# Edits to a minibinder against a Treponema pallidum peptidase M23 protein

The target is a peptidase M23 domain-containing protein from Treponema pallidum subsp. pallidum.

Target sequence: MTSPQTRAFLGPFRQPVESRRCTSVFGQARVFVYTDGTRSAQYHWGKDFGVPVGTAVYAAGTGRVVLAEQRTTTGWSVVLEHAPGLYTAYYHLNELLVKKDTYVSTGTLIARSGTTGFSTGPHVHWEARINSTPIDPECLLAPPFLTHLPKNALRKLQPTGETQPGTPLPKDTNGLPG

Starting binder sequence: QSYSFLNLAYNLYYYFKHKKRFPEKEIDAILKFLINLARIFKEEEDDDEDDEIYELFLALIKEFKKKFKKYKRKLKQ

Modelled complex:
Amino acid sequence: MTSPQTRAFLGPFRQPVESRRCTSVFGQARVFVYTDGTRSAQYHWGKDFGVPVGTAVYAAGTGRVVLAEQRTTTGWSVVLEHAPGLYTAYYHLNELLVKKDTYVSTGTLIARSGTTGFSTGPHVHWEARINSTPIDPECLLAPPFLTHLPKNALRKLQPTGETQPGTPLPKDTNGLPG
Amino acid sequence: QSYSFLNLAYNLYYYFKHKKRFPEKEIDAILKFLINLARIFKEEEDDDEDDEIYELFLALIKEFKKKFKKYKRKLKQ
Repeated sequence: MTSPQTRAFLGPFRQPVESRRCTSVFGQARVFVYTDGTRSAQYHWGKDFGVPVGTAVYAAGTGRVVLAEQRTTTGWSVVLEHAPGLYTAYYHLNELLVKKDTYVSTGTLIARSGTTGFSTGPHVHWEARINSTPIDPECLLAPPFLTHLPKNALRKLQPTGETQPGTPLPKDTNGLPG
Repeated sequence: QSYSFLNLAYNLYYYFKHKKRFPEKEIDAILKFLINLARIFKEEEDDDEDDEIYELFLALIKEFKKKFKKYKRKLKQ
């Protein structure tokens, strides 16, 4: 018998709303200038989708509901655990349709959007985290690299000085090759 | 489910490989997470295909570590 928190549900992932309107991206820096001339920088640790109150909000991935409650800053909130240490969070909601300690699949309707908590207008704030560290949710949405694993797939990951592997992604490295 | 582990690891590697700014705290947290997932996967592996998937998982973690080391060297210049 295994504990539910040792399970890993690592895809597929999807955008939590069907709107194409992303009004703010992860890591967007904002500089505030105060009346005394001092400045501060704040970083946006999620993606914002500008949508009307009551918009359907779907689970971005299969997982366990680890939080479904109202919080002061984030408003009505849902947090899903997809694997030990991997979470997504959905904030400023108006109506929760799931309860803590239940399981949902990718695409399950989990809430209706709102403007609760500290919100300047109707939207969904969507976060991804590894433990306490926020990560860009786009990491979860990228197309799957492998849908079927051939037995000789290991050679596709091996570094070579001159060989072009059959996969498009390993050969398109513009950063720090291994 | 085994492919899901590889796809997540690859998506994280691909994302950070293409960033111009390298957030060291995120890389460290992600690396620890992937190592932990590899241990979970190893404890659950059951057949020959799982062995190959595990080896690919470890190879991807190794490539992730190499990128992280090269990034740290550039920051010291």

All structures and effects described here are computational predictions, assessed at the binding interface and not measured.

Round 1. With Pro23Thr, predicted affinity rises, and the variant becomes the parent sequence. Position 23 lies in a binder loop, where neither proline nor threonine makes steady contact with the target. The binder shifts on the target, perhaps because a loop without proline has more backbone freedom, but no direct contact explains the gain.

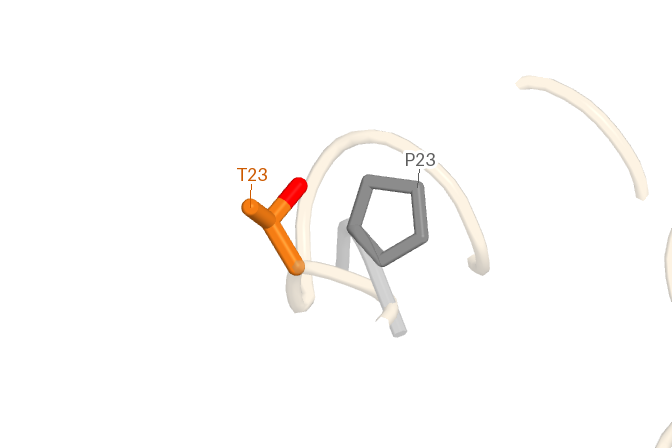
Pro23Thr, with the old binder overlaid on the new pose, the old side chain gray and the new one orange; target residues, blue in these close-ups, are too distant to appear here. Each close-up shows one of several predicted models, with close polar atoms joined by dashes; the text follows the consensus of the predictions, so the two can differ.

Round 2. Asn7His is predicted to destabilize the complex and is not kept. In binder helix 1, Asn7 rests against target Pro144 and Leu146 and hydrogen bonds to the backbone of target Phe145. His7 instead touches target Leu149, as does binder Tyr10 in the shifted pose, while binder Asn11 loses its hydrogen bond to the backbone of target Cys139. The rigid ring seems a poor substitute for an amide beside this exposed backbone.

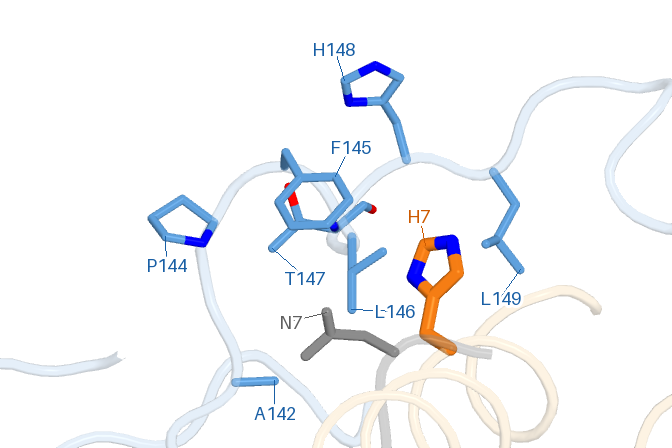
Asn7His beside target Pro144, Phe145, Leu146 and Leu149.

Round 3. Leu37Phe + Ile40Phe + Glu44Arg makes the binder far less likely to bind, by the model, and the parent sequence stands. All three positions are in binder helix 2. Leu37 lies against target Leu10, Ile40 meets target Thr6 and Pro84, and Glu44 grazes target Thr6 and Arg7. The variant cannot be placed reliably. Crowding by the rings or repulsion near target Arg7 could contribute, but the effects cannot be separated here.

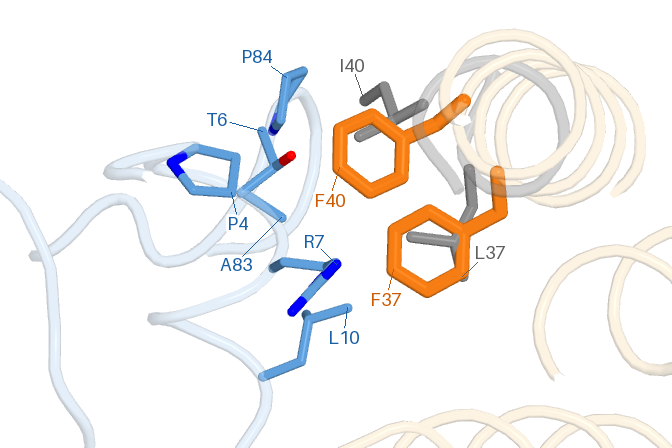
Leu37Phe and Ile40Phe, overlaid on the earlier pose near target Thr6, Arg7, Leu10 and Pro84.

Round 4. Predicted affinity falls with Leu37Phe alone, and the edit is dropped. The parent's leucine contacts target Leu10, whereas the variant again has no dependable pose. Both side chains are hydrophobic, so the larger, flatter shape of phenylalanine is the likely difficulty. The decline is smaller than in round 3, suggesting that one or both of the other edits added to it.

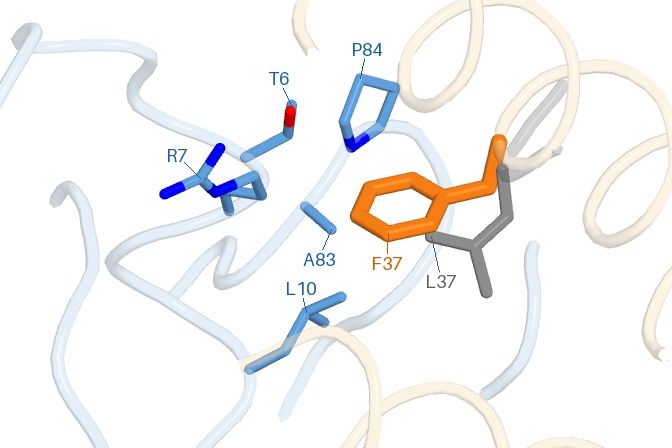
Leu37Phe, overlaid on the earlier pose near target Leu10, Ala83 and Pro84.

Round 5. Ser4Asp + Ala59Tyr is predicted to stabilize the complex, and both edits enter the parent sequence. In binder helix 1, Asp4 touches target Leu10 as serine did. In helix 3, Ala59 hardly reaches target Leu154 and Gln158, but Tyr59 lies against both and against target Leu157. As the pose adjusts, binder Leu56 also reaches target Leu157, and binder Tyr10 leaves target Leu146. Covering exposed leucines with a ring is a plausible source of the gain, although neither edit is tested alone.

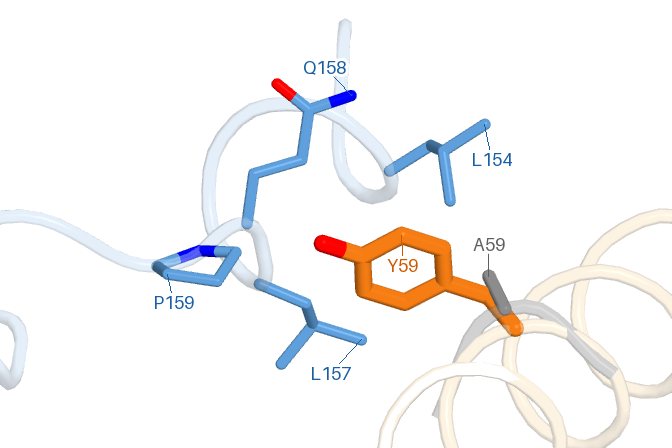
Ala59Tyr with target Leu154, Leu157, Gln158 and Pro159.

Round 6. Asn7Gln raises predicted affinity and is carried forward. Asn7 contacts target Pro144 and Phe145 and hydrogen bonds to the backbone at target Phe145 and Leu146. Gln7, one carbon longer, contacts target His148 and bonds to the backbone of target Leu149. Binder Leu6 and Tyr10 now also meet that leucine, and binder Asn11 bonds to the backbone of target Leu140. The binder's Tyr3, Tyr10 and Leu12 give up target His148, Phe145 and Ile130, respectively. The longer amide appears to allow a better overall seating of helix 1.

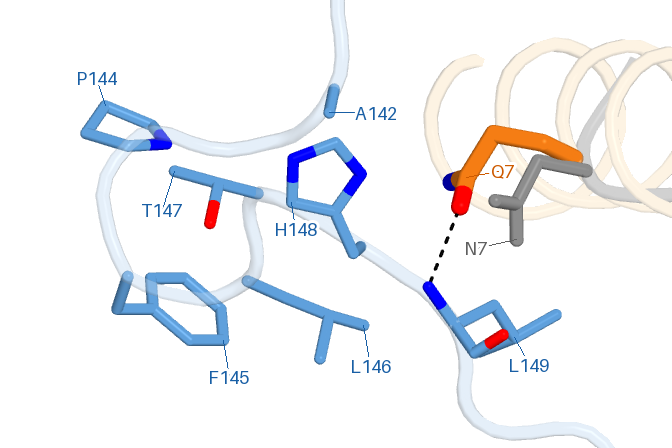
Asn7Gln along the target loop from Pro144 to Leu149.

Round 7. Predicted affinity falls sharply with Leu37Phe + Tyr54Leu, and neither edit is retained. Binder Leu37 only brushes target Ala8, Leu10 and Ala83, while Phe37 settles against target Ala83 and Pro84. Position 54, in helix 3, has no lasting target contact in either form. The pose moves, separating binder Gln7 from target His148 and Leu149, and binder Asn11 from target Leu141. Closer local packing may come at the expense of helix 1, though Tyr54Leu could also disturb the binder's fold.

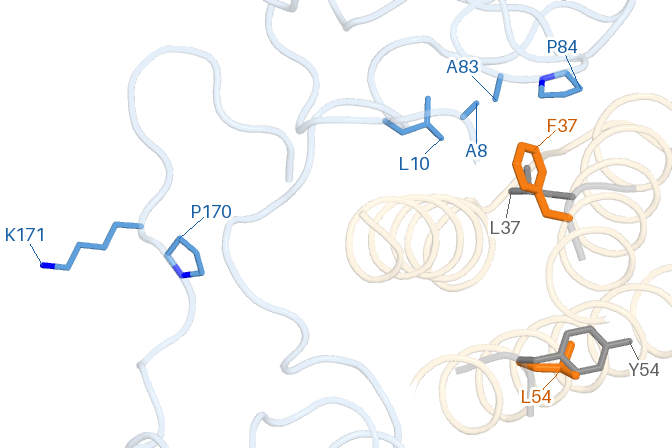
Leu37Phe and Tyr54Leu, with target residues including Ala8, Leu10, Ala83 and Pro84.

Round 8. Glu45Tyr + Tyr59Arg + Leu60Tyr is predicted to destabilize the complex, so the parent sequence is unchanged. Binder Tyr59 now spans target Leu157, Gln158 and Pro159 and hydrogen bonds to the backbone of Leu157. Arg59 merely grazes target Leu154, as does Tyr60, whose predecessor had no steady contact. Binder loop position 45 stays off the interface. Binder Gln7 and Asn11 lose the same contacts as in round 7. A flexible, charged side chain probably covers this patch poorly, but its share of the decline is unknown.

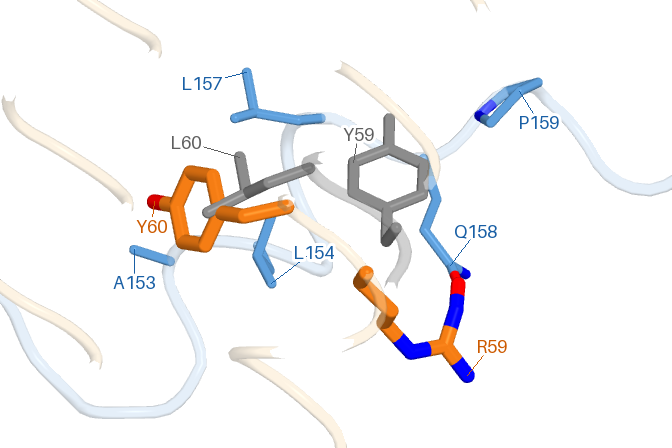
Tyr59Arg and Leu60Tyr near target Leu154, Leu157, Gln158 and Pro159.

Round 9. Tyr14Ile leaves the binder much less likely to bind, by the model, and is discarded. Tyr14, in binder helix 1, lies against target Pro143, whereas Ile14 finds no steady partner. The binder shifts, its Leu6 losing target Leu149 and its Gln7 losing target His148 and Leu149. Aromatic rings stack well on proline, and the shorter, branched isoleucine apparently cannot supply that support.

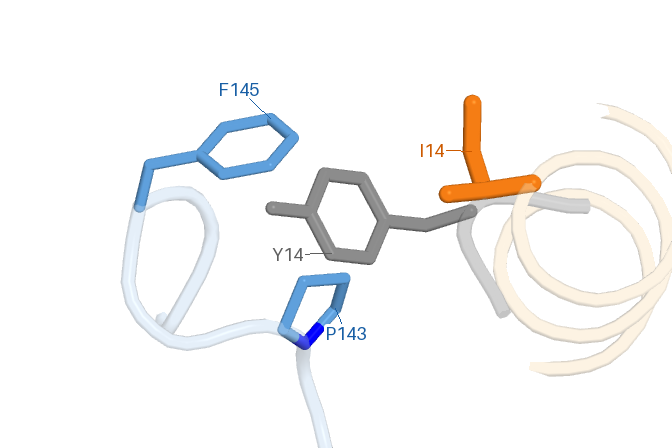
Tyr14Ile beside target Pro143 and Phe145.

Round 10. Gln7Leu + Tyr14Glu + Glu26Asp brings a large fall in predicted affinity and is not adopted. Leucine lacks the amide with which binder Gln7 bonds to the backbone of target Leu149, and glutamate removes the ring that meets target Pro143. Glu26, in binder helix 2, has only glancing contact with target Phe26, Thr133 and Pro134. No reliable pose emerges. The decline agrees with round 9 but cannot be assigned to one edit.

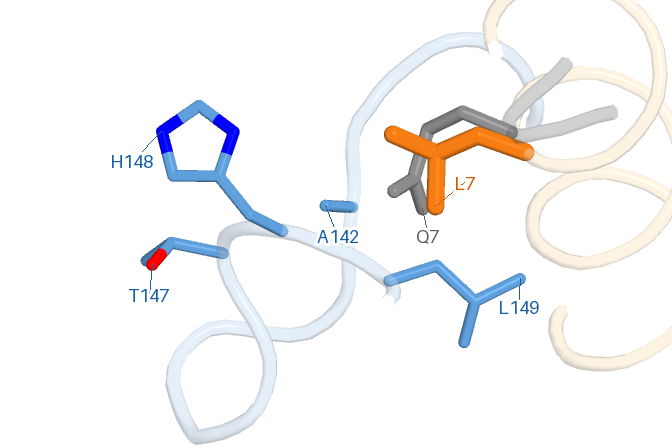
Gln7Leu, overlaid on the earlier pose near target Thr147, His148 and Leu149.

Round 11. Under Gln7Arg, predicted affinity falls, and glutamine stays. Arg7 trades target His148 and Leu149 for contacts with target Pro144 and Leu146, including a hydrogen bond to the Pro144 backbone. In the altered pose, binder Asn11 loses its bond to target Leu140 and its contact with target Leu141, and binder Leu12 leaves target Cys139. A backbone hydrogen bond alone therefore seems insufficient if the rest of helix 1 is displaced.

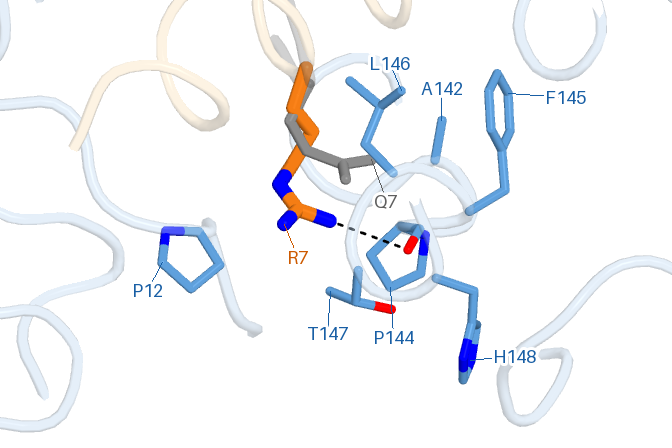
Gln7Arg with target Pro144, Leu146 and His148.

Round 12. Phe5Ile + Glu49Val is predicted to destabilize the complex and is set aside. Phe5, in binder helix 1, covers target Ala8 and Leu10, but Ile5 reaches only Leu10. Position 49, in helix 3, contacts the target in neither form. With the change in pose, binder Tyr59 loses its hydrogen bond to target Leu157 and its contact with target Gln158. Either the smaller covering surface or valine's weaker preference for helices could be involved.

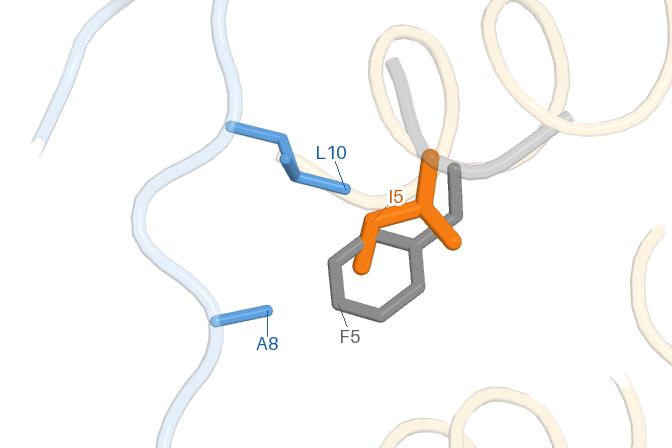
Phe5Ile next to target Ala8 and Leu10.

Round 13. Predicted affinity falls steeply with Phe41Tyr, and the parent sequence is retained. Phe41, in binder helix 2, scarcely touches target Arg7, and Tyr41 has no steady target contact. The local change does not explain so large an effect. The added hydroxyl may upset packing within the binder, since the pose shifts, binder Leu6 loses target Leu149, and binder Gln7 loses target His148 and Leu149.

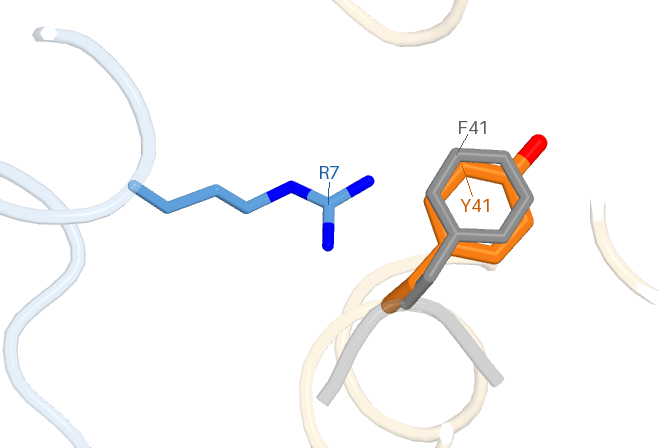
Phe41Tyr near target Arg7.

Round 14. Tyr59Ile makes the binder less likely to bind, by the model, and is not kept. Ile59 retains target Gln158 but loses target Pro159 and Leu157, including the hydrogen bond. Binder Tyr14 and Leu56 gain target Leu146 and Lys151, respectively, while binder Gln7 and Asn11 lose the contacts they lost in round 7. Hydrophobicity alone appears inadequate here without the reach of a ring.

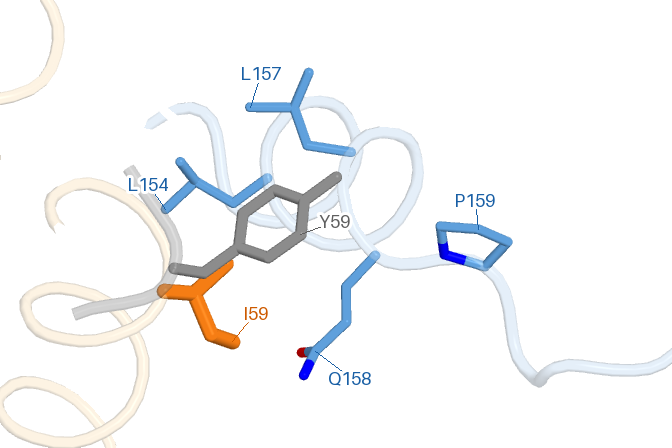
Tyr59Ile with target Leu157, Gln158 and Pro159.

Round 15. Leu8Ile + Asp48Glu + Leu60Phe is predicted to destabilize the complex markedly, and all three edits are dropped. Leu8, in binder helix 1, nestles among target Leu10, Phe13 and Leu140, of which Ile8 keeps only Phe13. In helix 3, position 48 remains off the interface and Phe60 gains target Leu157. The pose shifts, binder Gln7 losing target His148 and Leu149, and binder Tyr10 losing Leu149 too. Branching near the backbone may spoil the fit at position 8, although that edit is not isolated.

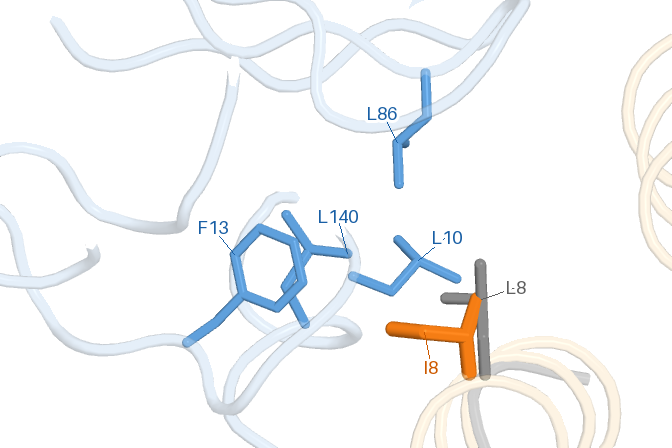
Leu8Ile among target Leu10, Phe13, Leu86 and Leu140.

Round 16. With Tyr3Glu + Tyr15Ser + Tyr59Phe, predicted affinity rises, and all three edits are kept. Binder position 3 has no steady target contact before or after. In helix 1, Ser15 keeps target Cys139 but gives up tyrosine's contacts with target Asp136 and Glu138, including a hydrogen bond to Asp136. Phe59 still spans target Leu157 to Pro159, without the hydrogen bond. In the new pose, binder Tyr10, Phe22 and Leu56 gain target Pro143, Cys139 and Lys151, respectively, and binder Gln7 leaves target His148. The added packing may outweigh the lost bonds, but no single edit can be credited.

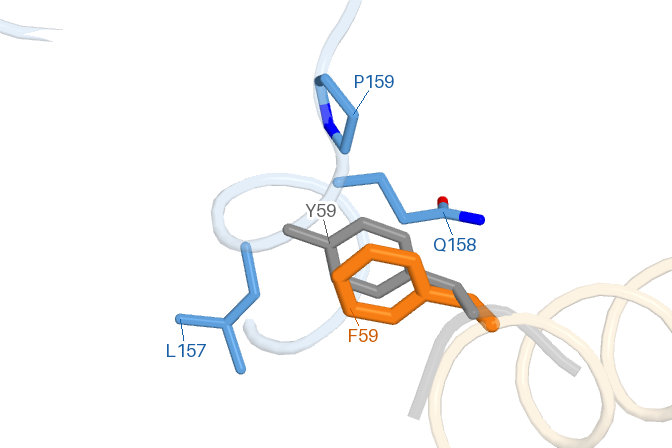
Tyr59Phe against target Leu157, Gln158 and Pro159.

The best design carries Tyr3Glu + Ser4Asp + Asn7Gln + Tyr15Ser + Pro23Thr + Ala59Phe. Its predicted affinity is far higher than that of the starting binder, and its interface is modelled with confidence.

Final binder sequence: QSEDFLQLAYNLYYSFKHKKRFTEKEIDAILKFLINLARIFKEEEDDDEDDEIYELFLFLIKEFKKKFKKYKRKLKQ

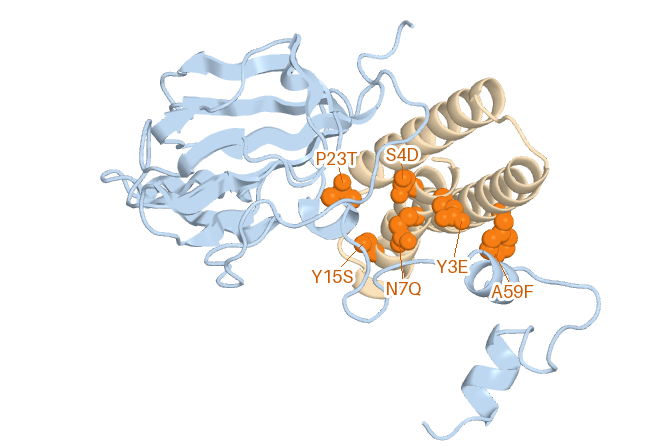
The whole final complex, with the target pale blue, the binder pale orange and side chains that differ from the start as orange spheres.

The predictions favor a largely hydrophobic interface spread over all three binder helices. In helix 1, Leu8 fits among target Leu10, Phe13 and Leu140, the rings of Tyr10 and Tyr14 meet target Pro143, and the Asn11 amide bonds to the backbone of target Leu140. Glutamine is the preferred residue tested at binder position 7, although it has no steady target contact in the final complex. In helix 2, Ala29, Ile30 and Phe33 gather around target Ile130. In helix 3, Leu56 and Leu60 cover target Leu154, Glu52 forms salt bridges with target Lys151 and Arg155, and position 59 is best served by an aromatic ring over target Leu157 to Pro159, apparently with no need for a hydroxyl.

Single edits argue against histidine or arginine at binder position 7, isoleucine at 14 or 59, phenylalanine at 37 and tyrosine at 41. Isoleucine at 5 or 8 is suspect only from combined edits. Overall, the predictions favor broad nonpolar packing that keeps helix 1 seated, and disfavor local gains that cost it contacts.